# Side-chain swaps in a nanobody against an MmcQ/YjbR family protein

Target, an MmcQ/YjbR family DNA-binding protein from Bacillota: MGAPGKSQRERVADYALEVYGTEPEYLWENDPSGVFRHPASKKWYSIVMNVSRERLGLEGPGSVEILNVKCGPLLAGSLLEQKGFLPAYHMSKGNWVSVLLDGTLEDGEIFPLLDLSYENVSPKARRRSKKEDAEER

Starting nanobody: QVQLVESGGGLVQPGGSLRLSCAASGFTESIRNMNWYRQVPGQGLEWVTSIISPSFKLYADSVKGRFTVSRDNPKSTVSLQMNSLKPEDTGVYYCMAIVKLPPVGTHWGQGTQVTVSS

Folding the sequences together gives this model.
């Protein structure tokens, strides 16, 4: 849901609250990074950060907001070929990517990826074990 | 509830083509994501492709250039055109949807068998 005057970072937080029932956690003093934690598994499903463009290998001065999402190595490789995605900052580069929150991507393109990240850290026994049990019988 | 039904699997020779369909029914307006996975014999589930929007489609490297995913929103159907099929593409192909209902959840179809063999 996009309200006038809200940043993409704020709209991500609104989405997470509306859909997953979670709010960002601010774990470090003087660091505006917000950690999004899955309520069942307690694992991080995302982290939003403000990072200098220089540290991200981007041109121009200043900083930009990024959203780290967990996607696994195959999807990560595919995403890195697309505009708006960078090798994961702060997180494992094999399983995570950084998504620019500067308008390069529309909310409707970001939210589905956040959904995938949330599900990637969900308790996997329900989804995977059921299929594996059926296959191995 | 959302239900997913895959169809279009079968036996083809290497180099052949198949077109898979995934028809969604039920409360389909809650669907946020449509994805294809495959279970290759002796391996776990492997992500194949996702369609985020008509202009934002993602493919595993192993299928890029050979597979094309598309979505027909009026019919709540996602299709997977598979060309230049190889024996390593053999497996059970599952459609998966992520739905936005509190709580967010995944829904899987029953799968459709694809066998590529001479």
């Amino acid at each position: 849901m996009g309200a006038p005057g809200k940043s993409q970072r704020e709209r991500v937080a609104d989405y997470a609250l509306e859909v997953y029932g979670t709010e960002p956690e601010y774990l470090w003093e003087n660091d505006p990074s917000g950690v999004f934690r899955h309520p069942a598994s307690k694992k991080w499903y995302s982290i939003v950060m403000n990072v200098s463009r220089e540290r991200l290998g981007l041109e121009g001065p200043g900083s930009v907001e990024i959203l780290n999402v967990k996607c696994g190595p195959l999807l990560a490789g595919s995403l890195l070929e697309q505009k708006g995605f960078l090798p994961a900052y702060h997180m494992s580069k094999g399983n995570w990517v950084s998504v620019l929150l500067d308008g390069t991507l529309e909310d409707g393109e970001i939210f589905p990826l956040l959904d995938l990240s949330y599900e990637n850290v969900s308790p996997k026994a329900r989804r995977r074990s059921k299929k594996e049990d059926a296959e191995e019988r | 509830q959302v239900q997913l039904v895959e169809s279009g699997g079968g036996l083809v020779q290497p180099g052949g083509s198949l077109r898979l369909s995934c028809a969604a029914s039920g409360f389909t307006e809650s669907i946020r994501n449509m994805n294809w996975y495959r279970q290759v014999p002796g391996q776990g589930l492997e992500w194949v492709t996702s369609i985020i929007s008509p202009s934002f489609k993602l493919y595993a490297d192993s299928v890029k250039g050979r597979f094309t995913v598309s979505r027909d929103n009026p019919k709540s159907t996602v299709s997977l055109q598979m060309n230049s099929l190889k024996p390593e593409d053999t497996g059970v192909y599952y459609c998966m949807a992520i739905v936005k209902l509190p709580p967010v959840g995944t829904h899987w179809g029953q799968g459709t068998q694809v066998t590529v063999s001479s």

The site is mostly helical. On one side, binder W47 and L58 cover a patch formed by target L74, L75, S78, L79 and Q82, and binder K64 makes a salt bridge with target E81. In the middle, I52 and F56 of CDR2 lie against target F85, E109, P112 and L113. CDR3 reaches across to target V19, Y20, D115, L116 and E119.

Numbering runs sequentially along each chain, without an antibody scheme. Every structure and binding outcome here is computed, and none is measured. Each trial alters the template, meaning the best design so far.

## Trial 1: F56M/L58I

For predicted binding to the target, F56M/L58I is neutral, so the template stays. Binder M56 keeps the old ring's contact with target F85 but loses Q82 and E109, while binder I58 gives up target L75. New hydrogen bonds, from binder R32 to target Y15 and binder S53 to target E109, may offset the thinner packing.

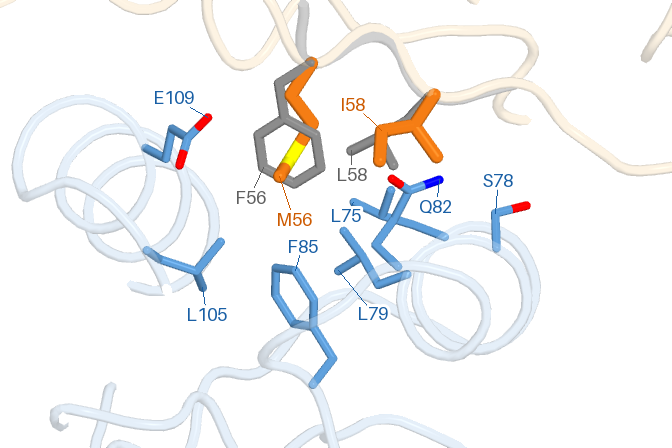
F56M/L58I beside target L75, Q82, F85 and E109, with old side chains gray, new ones orange and target residues blue. The close-ups each come from a single predicted structure, whose polar contacts are dashed; only those that persist from model to model count as bonds in the text.

## Trial 2: S53N/F56E

The S53N/F56E variant is predicted to bind far worse and is dropped. No reliable pose emerges. Binder S53 only grazes target E109 in the template, whereas F56 rests against it and F85. A glutamate at 56 would trade aromatic packing for a negative charge beside another, a plausible cause, though S53N may contribute.

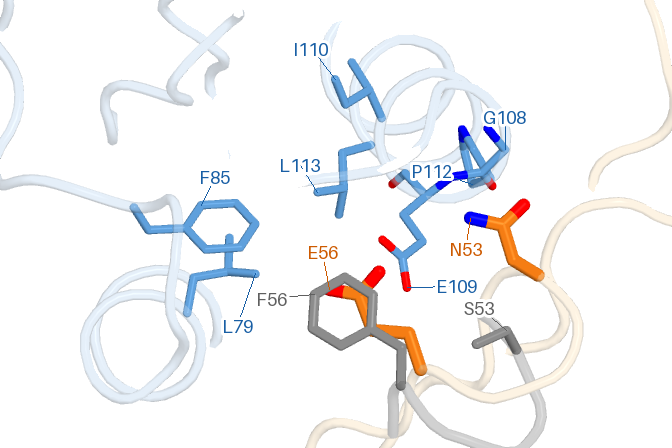
S53N/F56E laid onto the template's pose, near target F85 and E109.

## Trial 3: I52L/Y59Q

With I52L/Y59Q, the binder is expected to hold the target about as tightly as the template, which stays. The pose shifts, and binder L52 keeps target L113 while leaving P112. Binder Q59 retains the hydrogen bond to target S78, which comes from the binder's backbone and so needs no tyrosine ring.

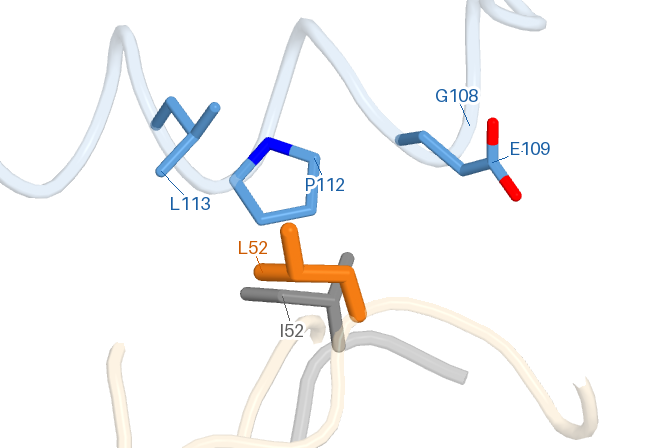
I52L beside target P112 and L113.

## Trial 4: I52S/Y59S

Predicted binding after I52S/Y59S deteriorates sharply, and neither swap is kept. Binder S52 reaches target P112 but not L113, and position 59 loses its bond to target S78. In the shifted pose, binder W47 also leaves target L74 and S78. New hydrogen bonds from binder N33 to target Y15 and D115 apparently cannot replace the lost contacts.

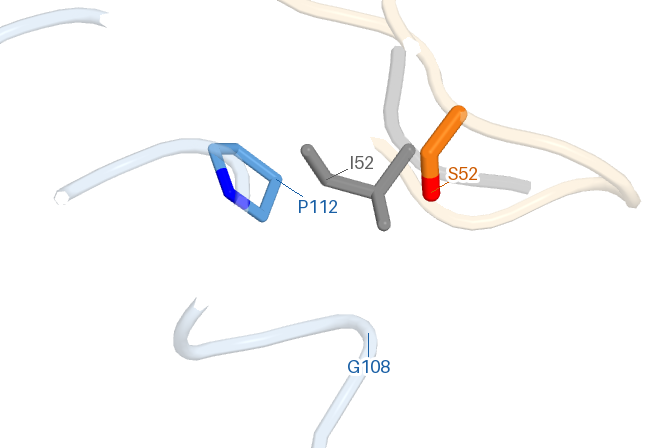
I52S near target G108 and P112, with the old binder laid onto the new pose.

## Trial 5: G105E/T106S

The modelled interaction benefits from G105E/T106S, and this variant becomes the template. Binder T106 simply rests against target E119, whereas S106 also hydrogen-bonds to it, a natural pairing of hydroxyl and carboxylate. Binder E105 only brushes target E119 and K124. Elsewhere, binder R32 gains a bond to target Y15, and binder V104 leaves target E119. The serine's bond is an attractive explanation, but the swaps are not separated.

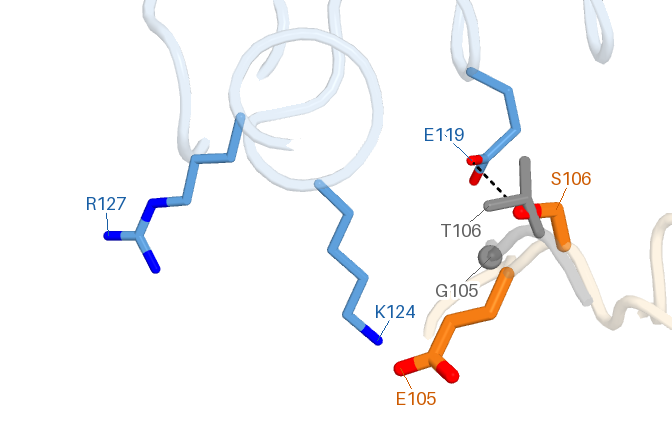
G105E/T106S near target E119, K124 and R127.

## Trial 6: N33W/S50V

For predicted binding, N33W/S50V is strongly detrimental and is discarded. Binder W33 extends the asparagine's contact with target P112 to D115 and L116, while binder V50 loses the serine's faint touch on L116. The pose shifts, perhaps to accommodate the bulky ring. More contact does not guarantee a better fit.

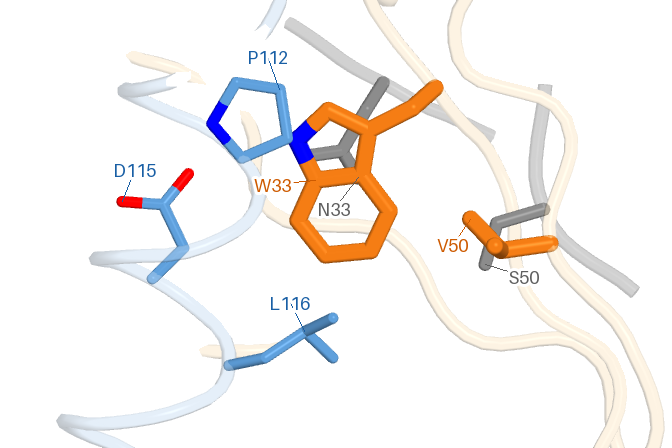
N33W/S50V beside target P112, D115 and L116.

## Trial 7: R32K/L58S

The R32K/L58S variant is expected to bind much worse, leaving the template unchanged. It has no dependable pose. In the template, binder R32 hydrogen-bonds to target Y15 and forms a salt bridge with D115, and binder L58 nestles among target L75, S78, L79 and Q82. Lysine preserves the charge at 32, but a small polar serine at 58 would probably leave those leucines poorly covered.

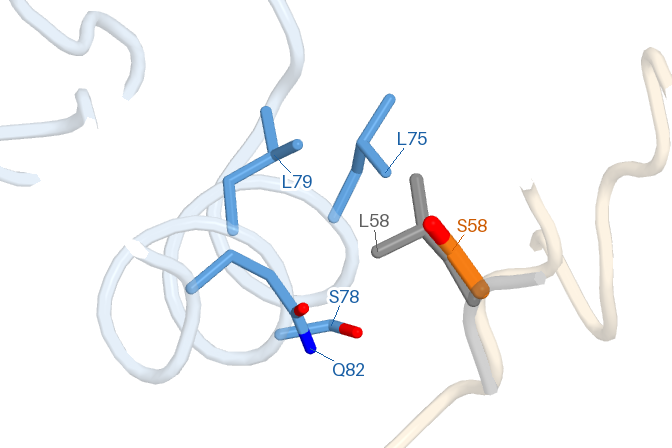
L58S laid onto the template's pose, among target L75, S78, L79 and Q82.

## Trial 8: R32N/E105N

With R32N/E105N, predicted binding is about as tight as before, and the template stays. Neither asparagine holds a steady contact, so the binder loses its arginine's links to target Y15 and D115. Those links therefore seem dispensable, which points toward L58S as the likelier problem in trial 7.

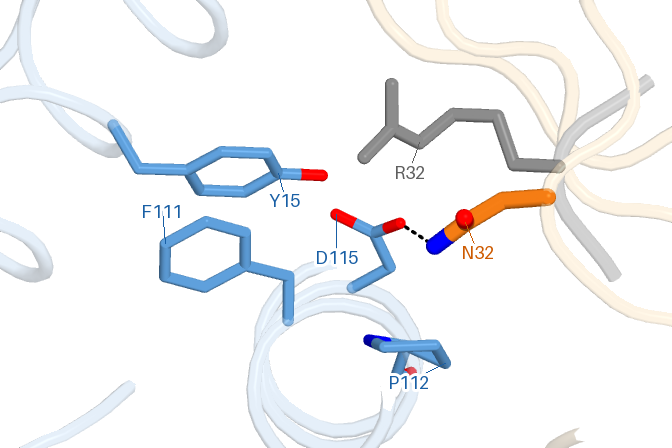
R32N near target Y15 and D115.

## Trial 9: S50G/Y59I

Computed binding after S50G/Y59I deteriorates greatly, so the pair is dropped. Binder G50 loses only a light touch on target L116, and binder I59 keeps the backbone bond to target S78. The contacts do not explain so large a fall.

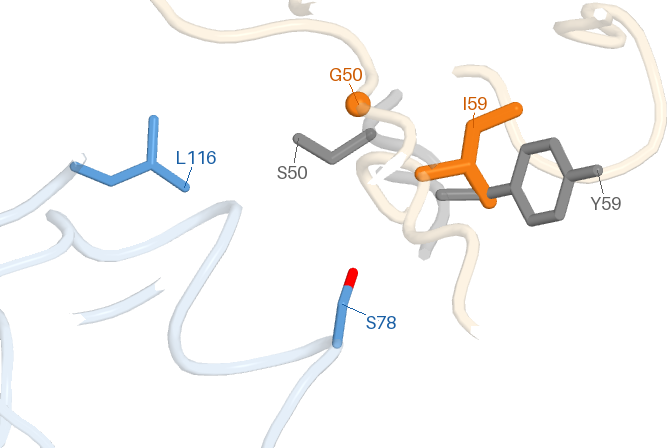
S50G/Y59I with target S78 and L116.

## Trial 10: R32H/I52Y

The predicted interaction suffers badly with R32H/I52Y, which is not kept. The variant cannot be placed with confidence. Since the binder tolerates losing R32's contacts in trial 8, suspicion falls on position 52. There isoleucine lies against target E109 and P112, and a tyrosine may be too large.

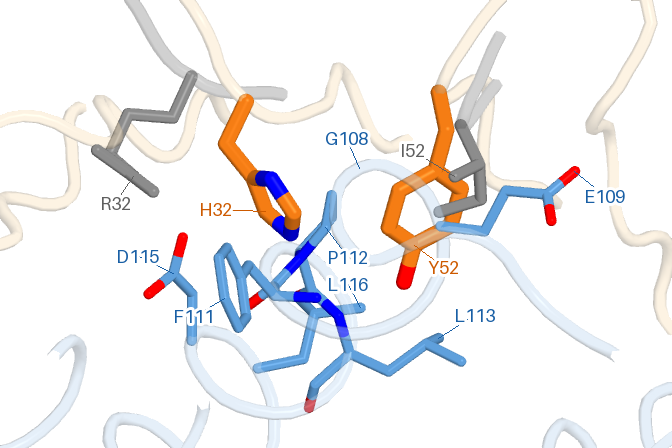
R32H/I52Y laid onto the template's pose, near target E109, P112 and D115.

## Trial 11: S50Q/L58F

For modelled binding, S50Q/L58F is highly detrimental, and the template stays. No trustworthy pose is found. Both swaps add bulk, at binder 50 near target L116 and at binder 58 against target L75 and L79. Crowding at either is plausible.

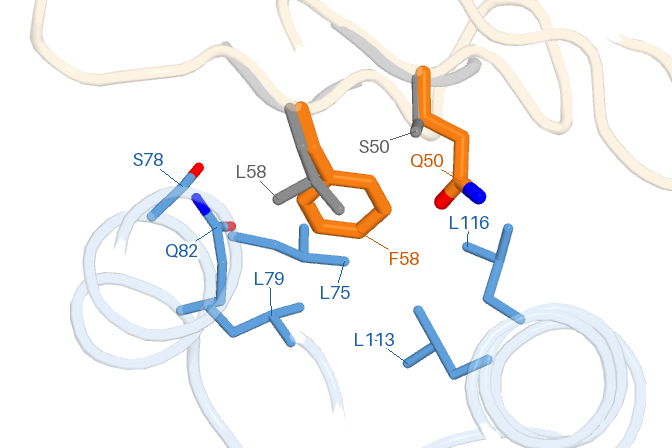
S50Q/L58F laid onto the template's pose, near target L75, L79 and L116.

## Trial 12: F56L/L58A

The F56L/L58A variant is predicted to bind worse and is set aside. Binder L56 keeps target F85 and E109 but loses Q82. Binder A58 no longer reaches target L79 and only skims L75, S78 and Q82. Nearby, binder E46 and W47 lose target L74 and S78, respectively. New hydrogen bonds from binder S55 and the K57 backbone, to target E109 and Q82, seem insufficient to repay the lost packing.

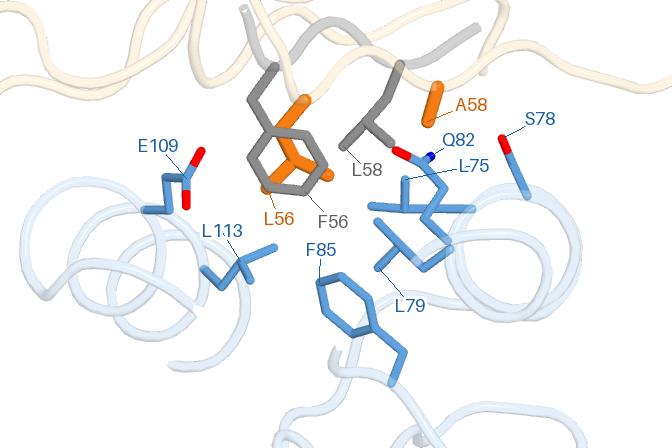
F56L/L58A beside target L75, L79, Q82 and F85.

## Trial 13: N33F/L58I

With N33F/L58I, the expected grip on the target is much like the template's, and the template stays. Binder F33 rests on target P112 as the asparagine does, although the pose shifts. Binder I58 loses target Q82 but still covers L75, S78 and L79. Together with trial 1, this suggests that a branched hydrophobe of leucine's size suffices at 58.

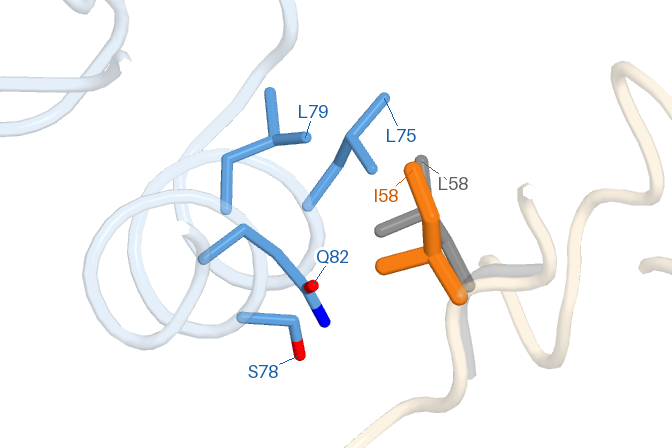
L58I among target L75, S78, L79 and Q82.

## Trial 14: L58M/S106R

Predicted binding after L58M/S106R deteriorates steeply, and both swaps are dropped. No convincing pose remains. Methionine at binder 58 is hydrophobic but unbranched, and may fit the target's leucine patch poorly. Arginine at binder 106 complements target E119 in charge, yet may be too long for the serine's place. Either could be responsible.

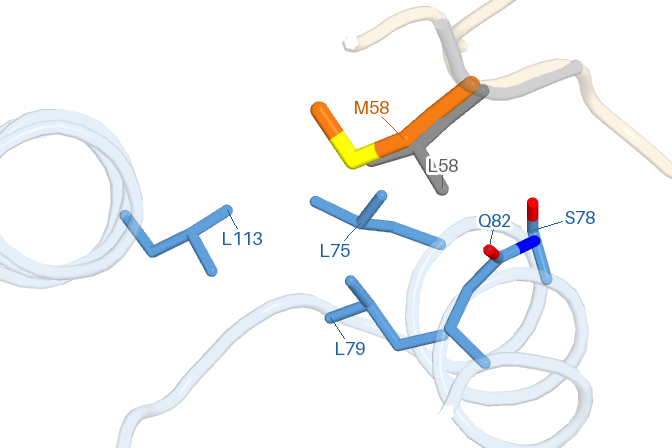
L58M laid onto the template's pose, near target L75, S78, L79 and Q82.

## Trial 15: K100Y/L101I

The computed interaction benefits from K100Y/L101I, making this the new template. Binder Y100 gives up the lysine's salt bridge with target E18 but still lies against V19, a nonpolar partner suited to a ring. Binder 101 has no steady contact before or after. Binder P103 now meets target Y118, and the binder's S106 backbone bonds to target E119, although V104 of the binder leaves target V19. The gain may come from a better-seated CDR3, through either swap.

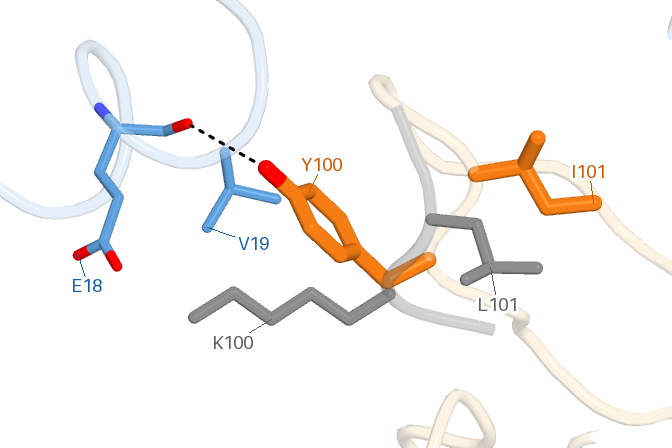
K100Y/L101I near target E18 and V19.

## Trial 16: N33S/I52L

For predicted binding, N33S/I52L is beneficial, and the variant becomes the template. Binder N33 grazes target P112, D115 and L116, whereas S33 grazes only L116. Binder L52 keeps target P112 and L113 and leaves E109. The contacts do not clearly explain the gain, and since I52L is part of a neutral pair in trial 3, it cannot take the credit alone.

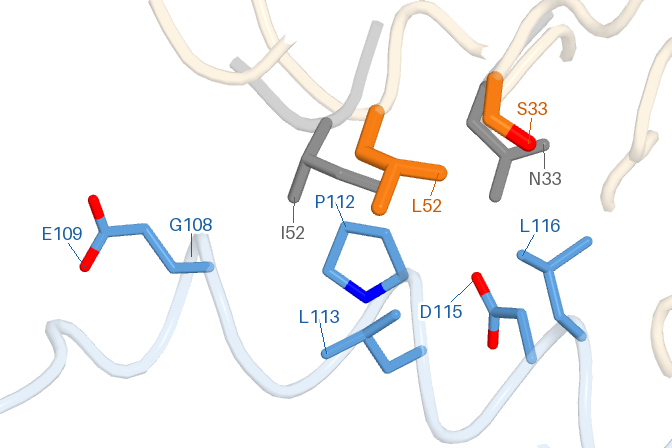
N33S/I52L beside target E109, P112, L113 and L116.

## Trial 17: L58A/E105N

The L58A/E105N variant is expected to bind far worse and is not carried forward. Binder A58 again loses target L79 and makes only glancing contact with L75, S78 and Q82. Binder N105 gains a hydrogen bond to target K124, but the binder's S106 backbone loses its bond to target E119. With E105N tolerated in trial 8, the underfilled patch at 58 is the likelier cause.

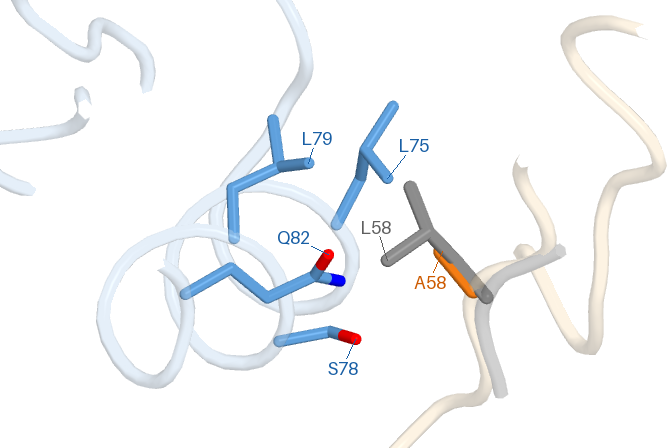
L58A among target L75, S78, L79 and Q82.

## The resulting design

The best design comes from trial 16 and carries N33S/I52L/K100Y/L101I/G105E/T106S. It is predicted to bind far better than the start, with a confidently modelled interface.

Its sequence: QVQLVESGGGLVQPGGSLRLSCAASGFTESIRSMNWYRQVPGQGLEWVTSILSPSFKLYADSVKGRFTVSRDNPKSTVSLQMNSLKPEDTGVYYCMAIVYIPPVESHWGQGTQVTVSS

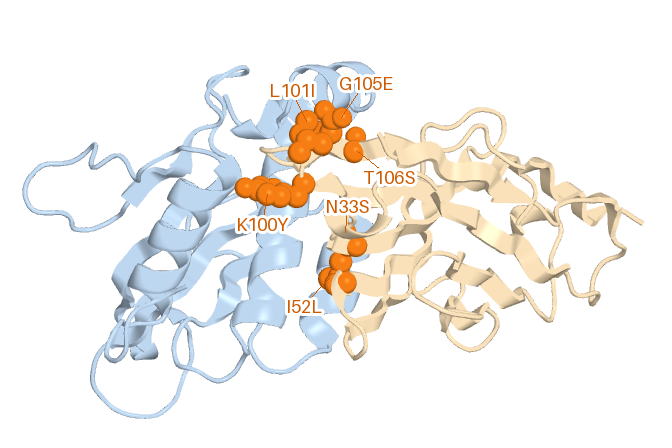
The whole final complex, with the target pale blue, the binder pale orange and side chains that differ from the start as orange spheres.

## What this target wants from a binder

The predictions favor hydrophobic side chains of well-matched size. The clearest case is binder 58, against target L75, L79 and Q82, where leucine or isoleucine serves and every variant with another residue fares worse. Binder 52 likewise suits leucine or isoleucine against target P112 and L113. Binder 56 suits phenylalanine, or possibly methionine, against target F85. The framework contributes too, through W47 on the target's leucine patch and the K64 salt bridge to target E81, though neither is tested.

In CDR3, the favored design lays I98, Y100, P103 and V104 over target V19, Y20, L116 and Y118, with a small hydroxyl at binder 106 bonding to target E119. Salt bridges to target D115 and E18 appear optional.

The predictions argue against shrinking binder 52 or 58, putting aromatic rings at either, or placing an acid at 56 beside target E109. Binder S50 is best left alone, since every variant changing it fares far worse. All swaps come in pairs, so these single-position preferences remain inferences.